# Substitutions in an antibody Fv designed against Burkholderia HrpB1/HrpK

The target is the type III secretion protein HrpB1/HrpK from Burkholderia: MMELLTELPADAPAMAQAIIEHIEANELDEAEALLARMHDVYPETREVHVFAVTIALVRGRPHEAWQIVNGLPDDRAPELKAICLKVLDDPSWHGYATAHEDSTDPYVRLAMRRLLERD

The starting Fv, with its heavy chain (HC) and light chain (LC) each numbered sequentially, is: VH: EVQLVESGGGLVQPGGSLRLSCAASGFSLSLSIVHWVRQAPGKGLEWVAYIKPKEGSTDYADSVKGRFTISADTSKNTAYLQMNSLRAEDTAVYYCARDFQYGILFPFLPNNYWGQGTLVTVSS VL: DIQMTQSPSSLSASVGDRVTITCRASQDIIILLAWYQQKPGKAPKLLIYSSSNLASGVPSRFSGSGSGTDFTLTISSLQPEDFATYYCQQDFFTRWTFGQGTKVEIK

Every structure and every effect on binding described here is a computed prediction rather than a measurement.

1. The first mutant carries LC Ser52→Asp, in CDR-L2, where the serine has no lasting contact with the target. The predicted effect is neutral, and the starting design is kept. The aspartate finds no steady partner either. Elsewhere, hydrogen bonds from LC Asp91 to target Arg114 and from LC Thr94 to target Glu117 disappear at no evident cost, which suggests that they contribute little.

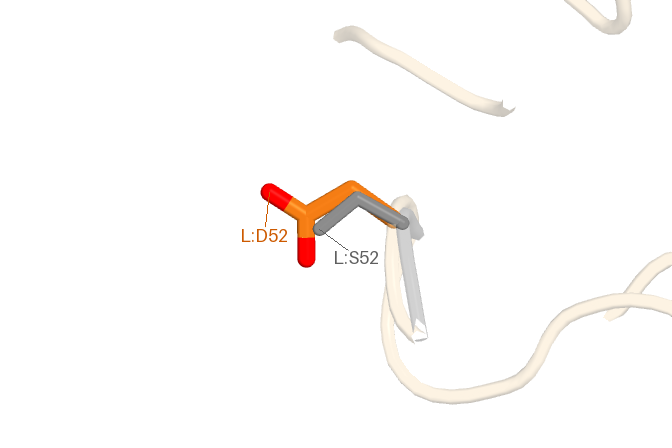
The site of LC Ser52→Asp, with no target residue near enough to draw; close-ups show the old side chain in gray, the new one in orange and any target residues in blue. Each close-up shows one of several predicted models, with close polar atoms joined by dashes; the text follows the consensus of the predictions, so the two can differ.

2. HC Phe106→Met changes a CDR-H3 residue whose ring lies against target Ile20, Val50, Phe51 and Thr54. The substitution is predicted to be harmful and is dropped. Methionine still reaches target Ile20 and Val50 but loses Phe51 and Thr54. Although it is hydrophobic too, its narrow, flexible chain probably covers this largely nonpolar patch less well than a flat ring.

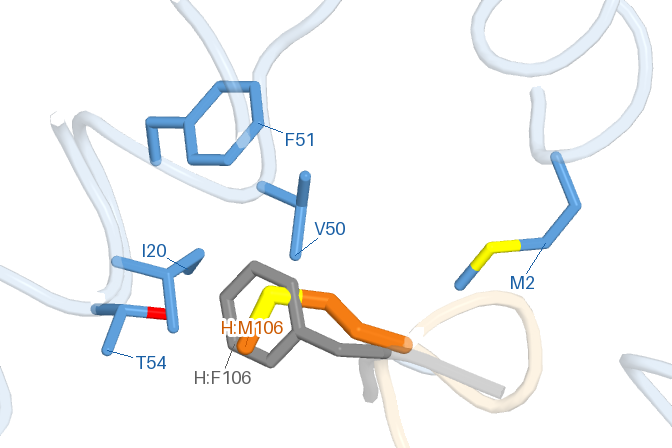
HC Phe106→Met, with target Met2, Ile20, Val50, Phe51 and Thr54.

3. At the base of CDR-H3, HC Arg98→Ile replaces an arginine that forms a salt bridge with target Glu24. The predicted effect is strongly negative, so arginine stays. Isoleucine makes no steady target contact, and the antibody shifts: HC Phe27, Ser28 and Leu31 all lose hold of target Glu24, while new polar contacts form with target Val87 and Arg118. The salt bridge seems to anchor a whole cluster of interactions around the glutamate.

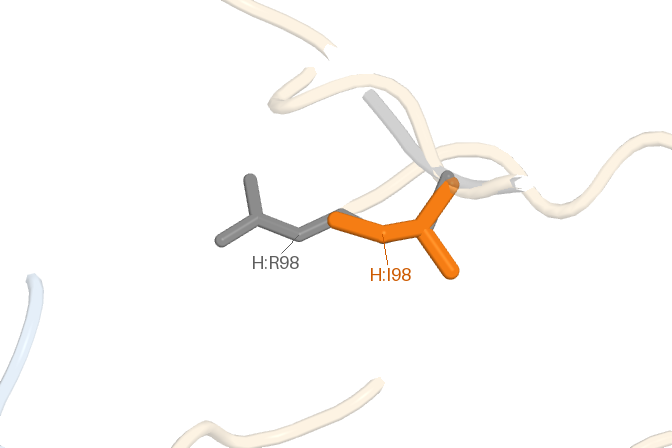
HC Arg98→Ile, with the old binder laid onto the new pose and no target residue near enough to draw.

4. HC Phe108→Leu removes a CDR-H3 ring that rests on target Met2 and Leu5. This is predicted to be harmless, but it brings no gain and is not kept. Leucine meets target Thr6 and Tyr107 instead, and HC Phe100 loses contact with target Ile20. One set of packing partners appears able to stand in for another at position 108.

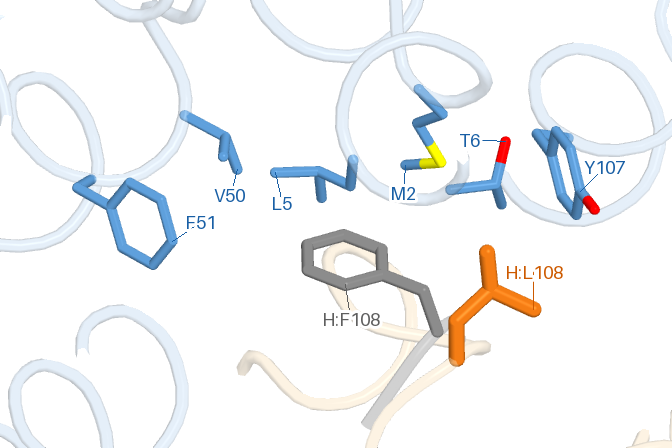
HC Phe108→Leu, with target Met2, Leu5, Thr6, Val50, Phe51 and Tyr107.

5. In CDR-L1, LC Ile31→Tyr replaces a side chain that touches target Tyr107 and Leu110. The predicted effect is positive, and this mutant becomes the best design so far. Tyrosine keeps those neighbours and adds target Pro106. Aromatic rings often pack well against proline, which may explain the gain even though HC Phe100 loses target Ile20 and HC Pro107 loses target Leu110.

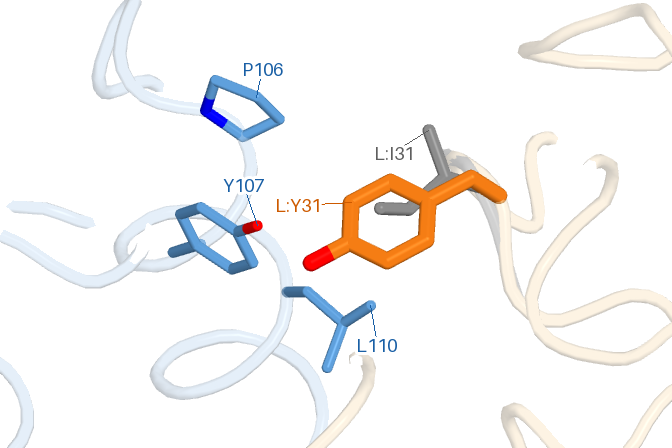
LC Ile31→Tyr, with target Pro106, Tyr107 and Leu110.

6. With LC Tyr31 in place, HC Ile104→Phe alters a CDR-H3 residue lying against target Leu110 and Arg114. The substitution is predicted to be helpful, so the best design so far now carries both changes. Phenylalanine contacts target Ala111, Arg114 and Leu115; elsewhere, HC Phe108 gains target Phe51 and HC Leu105 loses target Ile83. The larger ring probably fills the space along this target helix better, where even arginine offers a nonpolar stem to lean on.

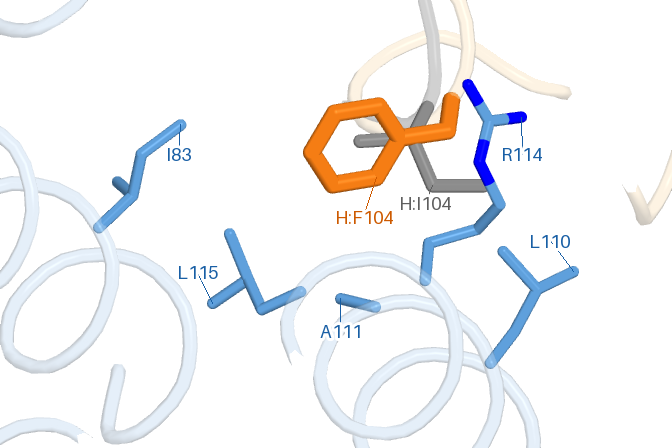
HC Ile104→Phe, with target Ile83, Leu110, Ala111, Arg114 and Leu115.

7. LC Asp28→Glu lengthens an acidic CDR-L1 side chain that forms a salt bridge with target Arg113. Against the best design so far, the predicted effect is neutral, and aspartate is retained. Glutamate pairs with target Arg109 as well as Arg113. An extra salt bridge need not pay off, perhaps because ordering flexible side chains and stripping their water offsets the attraction.

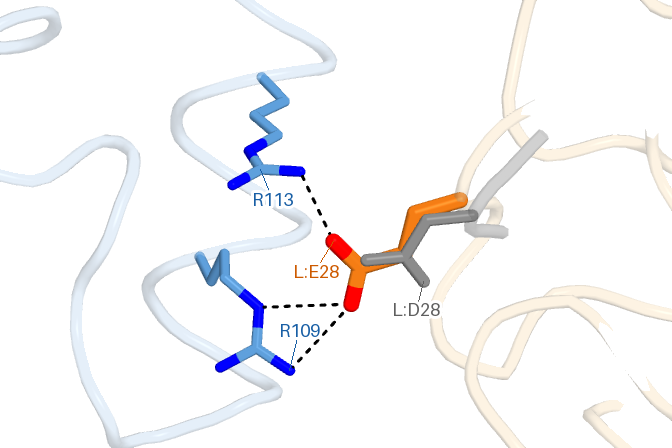
LC Asp28→Glu, with target Arg109 and Arg113.

8. LC Tyr31→Phe takes the hydroxyl off the ring that sits against target Pro106, Tyr107 and Leu110. The change is predicted to be harmless but no improvement, so tyrosine stays. Phenylalanine keeps the same partners, which suggests that the ring, more than the hydroxyl, produces the gain in mutant 5. A backbone hydrogen bond from HC Leu105 to target Tyr107 and the contact of LC Phe92 with target Leu110 vanish without apparent penalty.

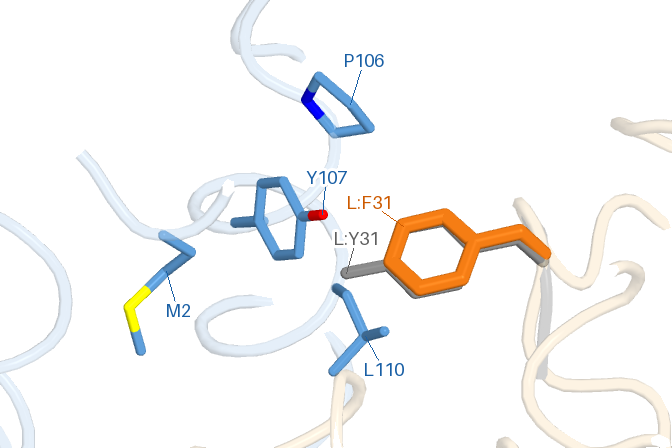
LC Tyr31→Phe, with target Met2, Pro106, Tyr107 and Leu110.

9. In CDR-H1, HC Phe27→Ser puts a small polar residue in place of one that touches target Glu24. Predicted binding is about the same, and the substitution is not carried forward. Serine still contacts the glutamate, so this interaction does not appear to need an aromatic ring.

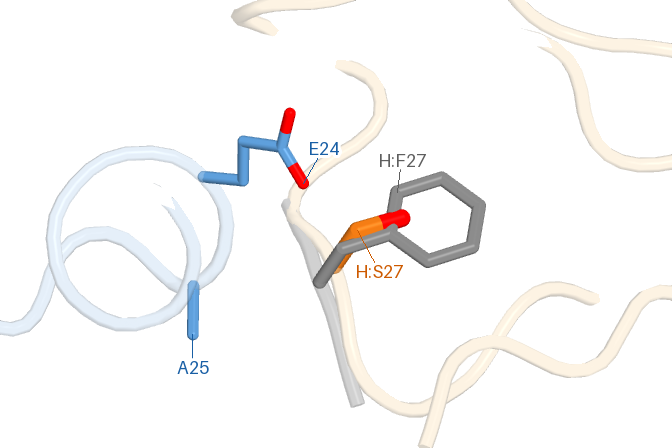
HC Phe27→Ser, with target Glu24 and Ala25.

10. HC Pro107→Trp replaces the CDR-H3 proline that nestles against target Met2 and Tyr107. It is predicted to be very harmful and is rejected. Tryptophan holds only target Tyr107, and the neighbouring HC Phe108 loses target Phe51. Proline restricts the backbone and may set the shape of this loop, or tryptophan may simply be too bulky; this mutant cannot separate the two explanations.

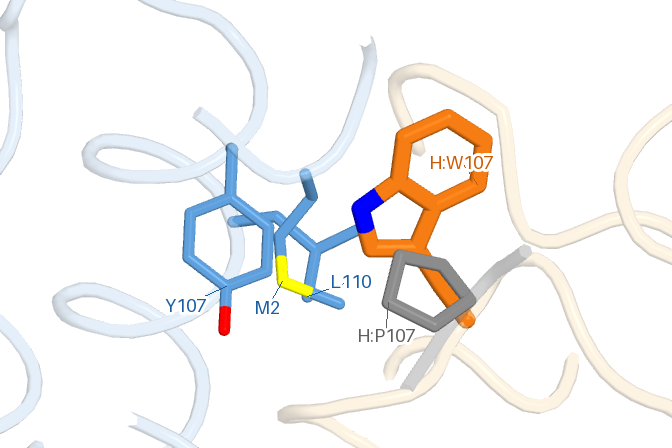
HC Pro107→Trp, with target Met2, Tyr107 and Leu110.

11. HC Phe104→Trp enlarges the ring that contacts target Ala111, Arg114 and Leu115. Here the predicted effect is negative, and phenylalanine remains. Tryptophan keeps those partners and adds target Ile83, but LC Ile30 loses target Pro106 and HC Leu105 loses its backbone hydrogen bond to target Tyr107. Mutant 8 sheds that bond harmlessly, so the contacts give no clear explanation. Taken with mutant 6, the result suggests a space that phenylalanine fills better than isoleucine and that tryptophan overfills.

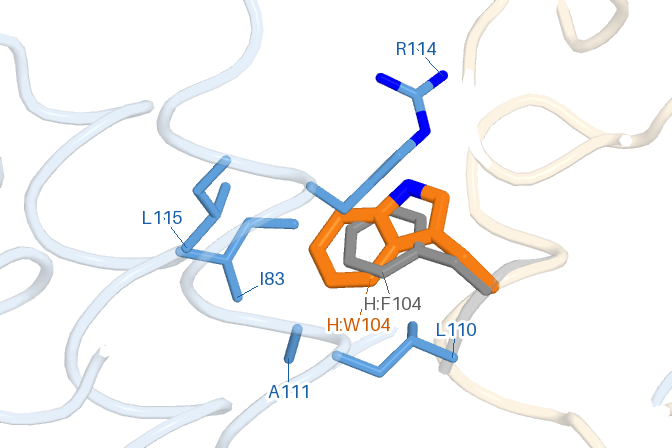
HC Phe104→Trp, with target Ile83, Leu110, Ala111, Arg114 and Leu115.

12. HC Leu105→Thr changes a CDR-H3 residue that packs against target Val50 and Leu80 and hydrogen-bonds through its backbone to target Tyr107. A large negative effect is predicted, so leucine is kept. Threonine only grazes target Met2, Val50 and Ile83. HC Phe104 gains target Ile83, but HC Leu31 loses target Asn26 and HC Phe100 loses target Thr54. Threonine is probably too short and too polar for this hydrophobic site.

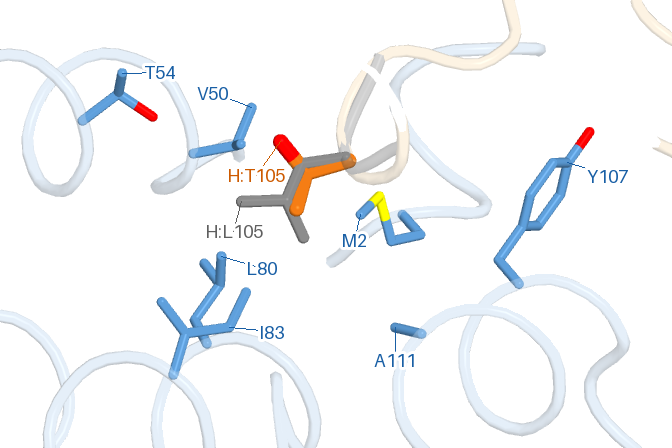
HC Leu105→Thr, with target residues including Met2, Val50, Leu80, Ile83 and Tyr107.

13. In CDR-L3, LC Phe93→Tyr adds a hydroxyl to a residue resting on target Glu117. The predicted effect is negligible, leaving the best design so far unchanged. Tyrosine makes the same contact, and its hydroxyl seems to find nothing to bond with or collide with.

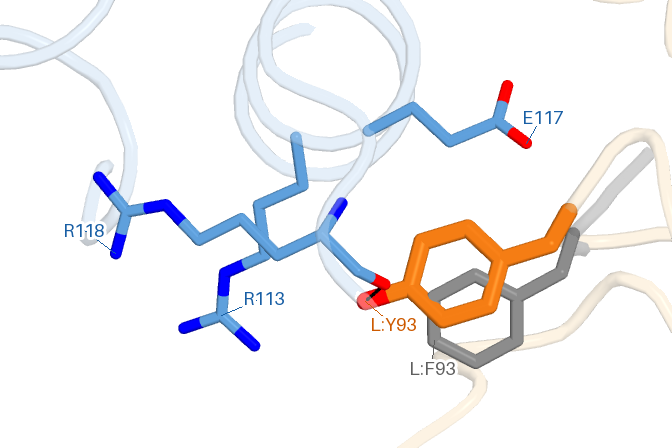
LC Phe93→Tyr, with target Arg113, Glu117 and Arg118.

14. LC Thr94→His replaces a CDR-L3 residue that hydrogen-bonds to target Glu117 through both backbone and side chain. The substitution is predicted to be harmless, though without benefit, and is set aside. Histidine loses those bonds and merely brushes target Arg114, while HC Phe104 gains target Leu110 and LC Phe93 gains target Asp119. The new packing may compensate, but mutant 1 also suggests that these bonds are dispensable.

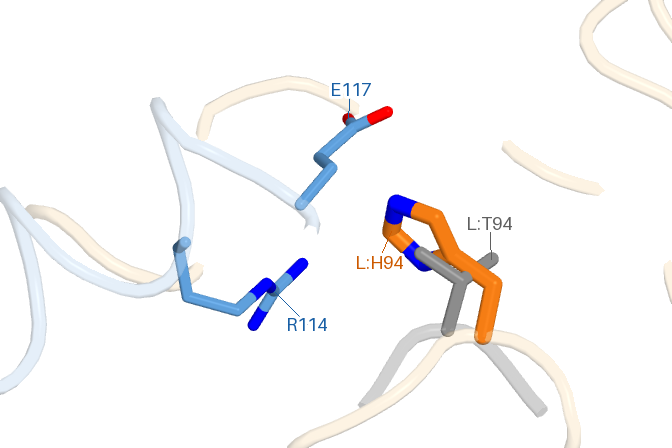
LC Thr94→His, with target Arg114 and Glu117.

15. HC Phe100→Leu shrinks a CDR-H3 side chain that spans target Ile23, Glu24 and Thr54. The predicted effect is strongly negative, and the ring stays. Leucine reaches only target Glu24, and HC Tyr102 loses target Thr54 and Val58, although HC Phe104 gains target Leu110. The phenylalanine likely both covers the target surface and helps position HC Tyr102. The same exchange is tolerated in mutant 4, so how conservative a substitution is depends on its surroundings.

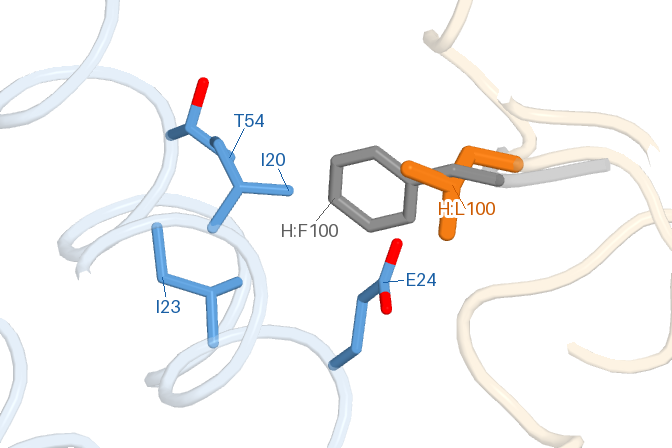
HC Phe100→Leu, with target Ile20, Ile23, Glu24 and Thr54.

16. LC Asp28→Trp exchanges the salt-bridge partner of target Arg113 for a large, uncharged ring. This is predicted to be very harmful and is discarded. Tryptophan makes only glancing contact with the arginine. LC Ile30 loses target Pro106 and LC Thr94 loses a hydrogen bond to target Glu117, while HC Phe104 and Pro107 gain target Ile83 and Leu110, respectively. The missing charge is a likely cause, though this mutant alone cannot rule out bulk.

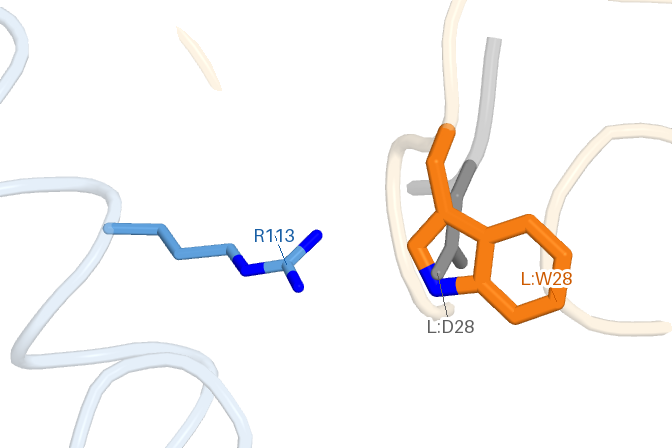
LC Asp28→Trp, with target Arg113.

17. LC Asp28→Leu replaces the same partner of target Arg113 with a nonpolar residue much closer to it in size. The predicted effect is again strongly negative, and aspartate stays. Leucine scarcely reaches the arginine, and LC Thr94 loses its hydrogen bonds to target Glu117, a loss tolerated in other mutants. Since glutamate is accepted here while tryptophan and leucine are not, negative charge appears to matter more than size.

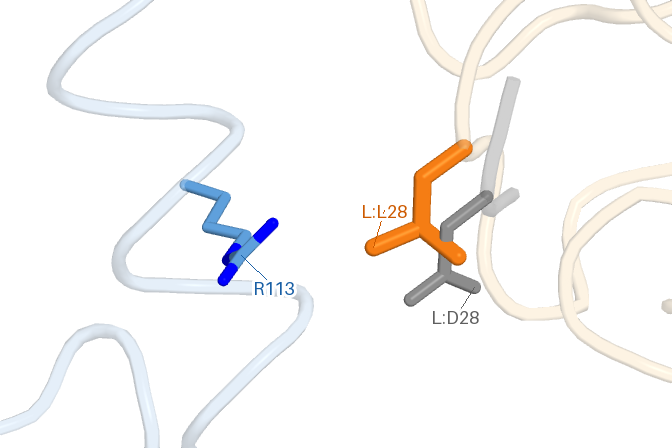
LC Asp28→Leu, with target Arg113.

The best design overall is mutant 6, which combines LC Ile31→Tyr with HC Ile104→Phe. It is predicted to bind better than the starting design, and its interface is modelled with confidence.

Its sequence is: VH: EVQLVESGGGLVQPGGSLRLSCAASGFSLSLSIVHWVRQAPGKGLEWVAYIKPKEGSTDYADSVKGRFTISADTSKNTAYLQMNSLRAEDTAVYYCARDFQYGFLFPFLPNNYWGQGTLVTVSS VL: DIQMTQSPSSLSASVGDRVTITCRASQDIIYLLAWYQQKPGKAPKLLIYSSSNLASGVPSRFSGSGSGTDFTLTISSLQPEDFATYYCQQDFFTRWTFGQGTKVEIK

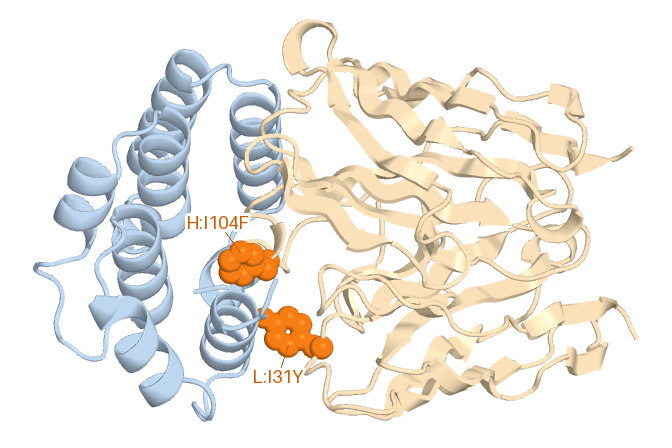
The whole final complex, with the target in pale blue, the binder in pale orange and the side chains from LC Ile31→Tyr and HC Ile104→Phe as orange spheres.

Against this target, the predictions favor a hydrophobic CDR-H3 laid across the helices and supported by salt bridges from both chains. They favor a positive charge at HC 98, where arginine pairs with target Glu24, and a negative one at LC 28, where either aspartate or glutamate pairs with target Arg113.

Within CDR-H3, they favor phenylalanine at HC 100 against target Ile23, Glu24 and Thr54, leucine at HC 105 against target Val50 and Leu80, phenylalanine at HC 106 against target Ile20, Val50, Phe51 and Thr54, and proline at HC 107. HC Tyr102 also packs broadly, but its importance is untested. The predicted gains come from single aromatic rings along the target stretch from Pro106 to Leu115: tyrosine or phenylalanine at LC 31, and phenylalanine at HC 104. HC 27 and 108 and LC 52, 93 and 94 each accept the one substitution tried, without improvement.

The predictions argue against replacing either charged anchor with a nonpolar residue, putting smaller or slimmer side chains at HC 100, 105 or 106, and introducing tryptophan at HC 104 or 107. What they favor is matched charge and close fit, which added bulk or an extra contact does not guarantee.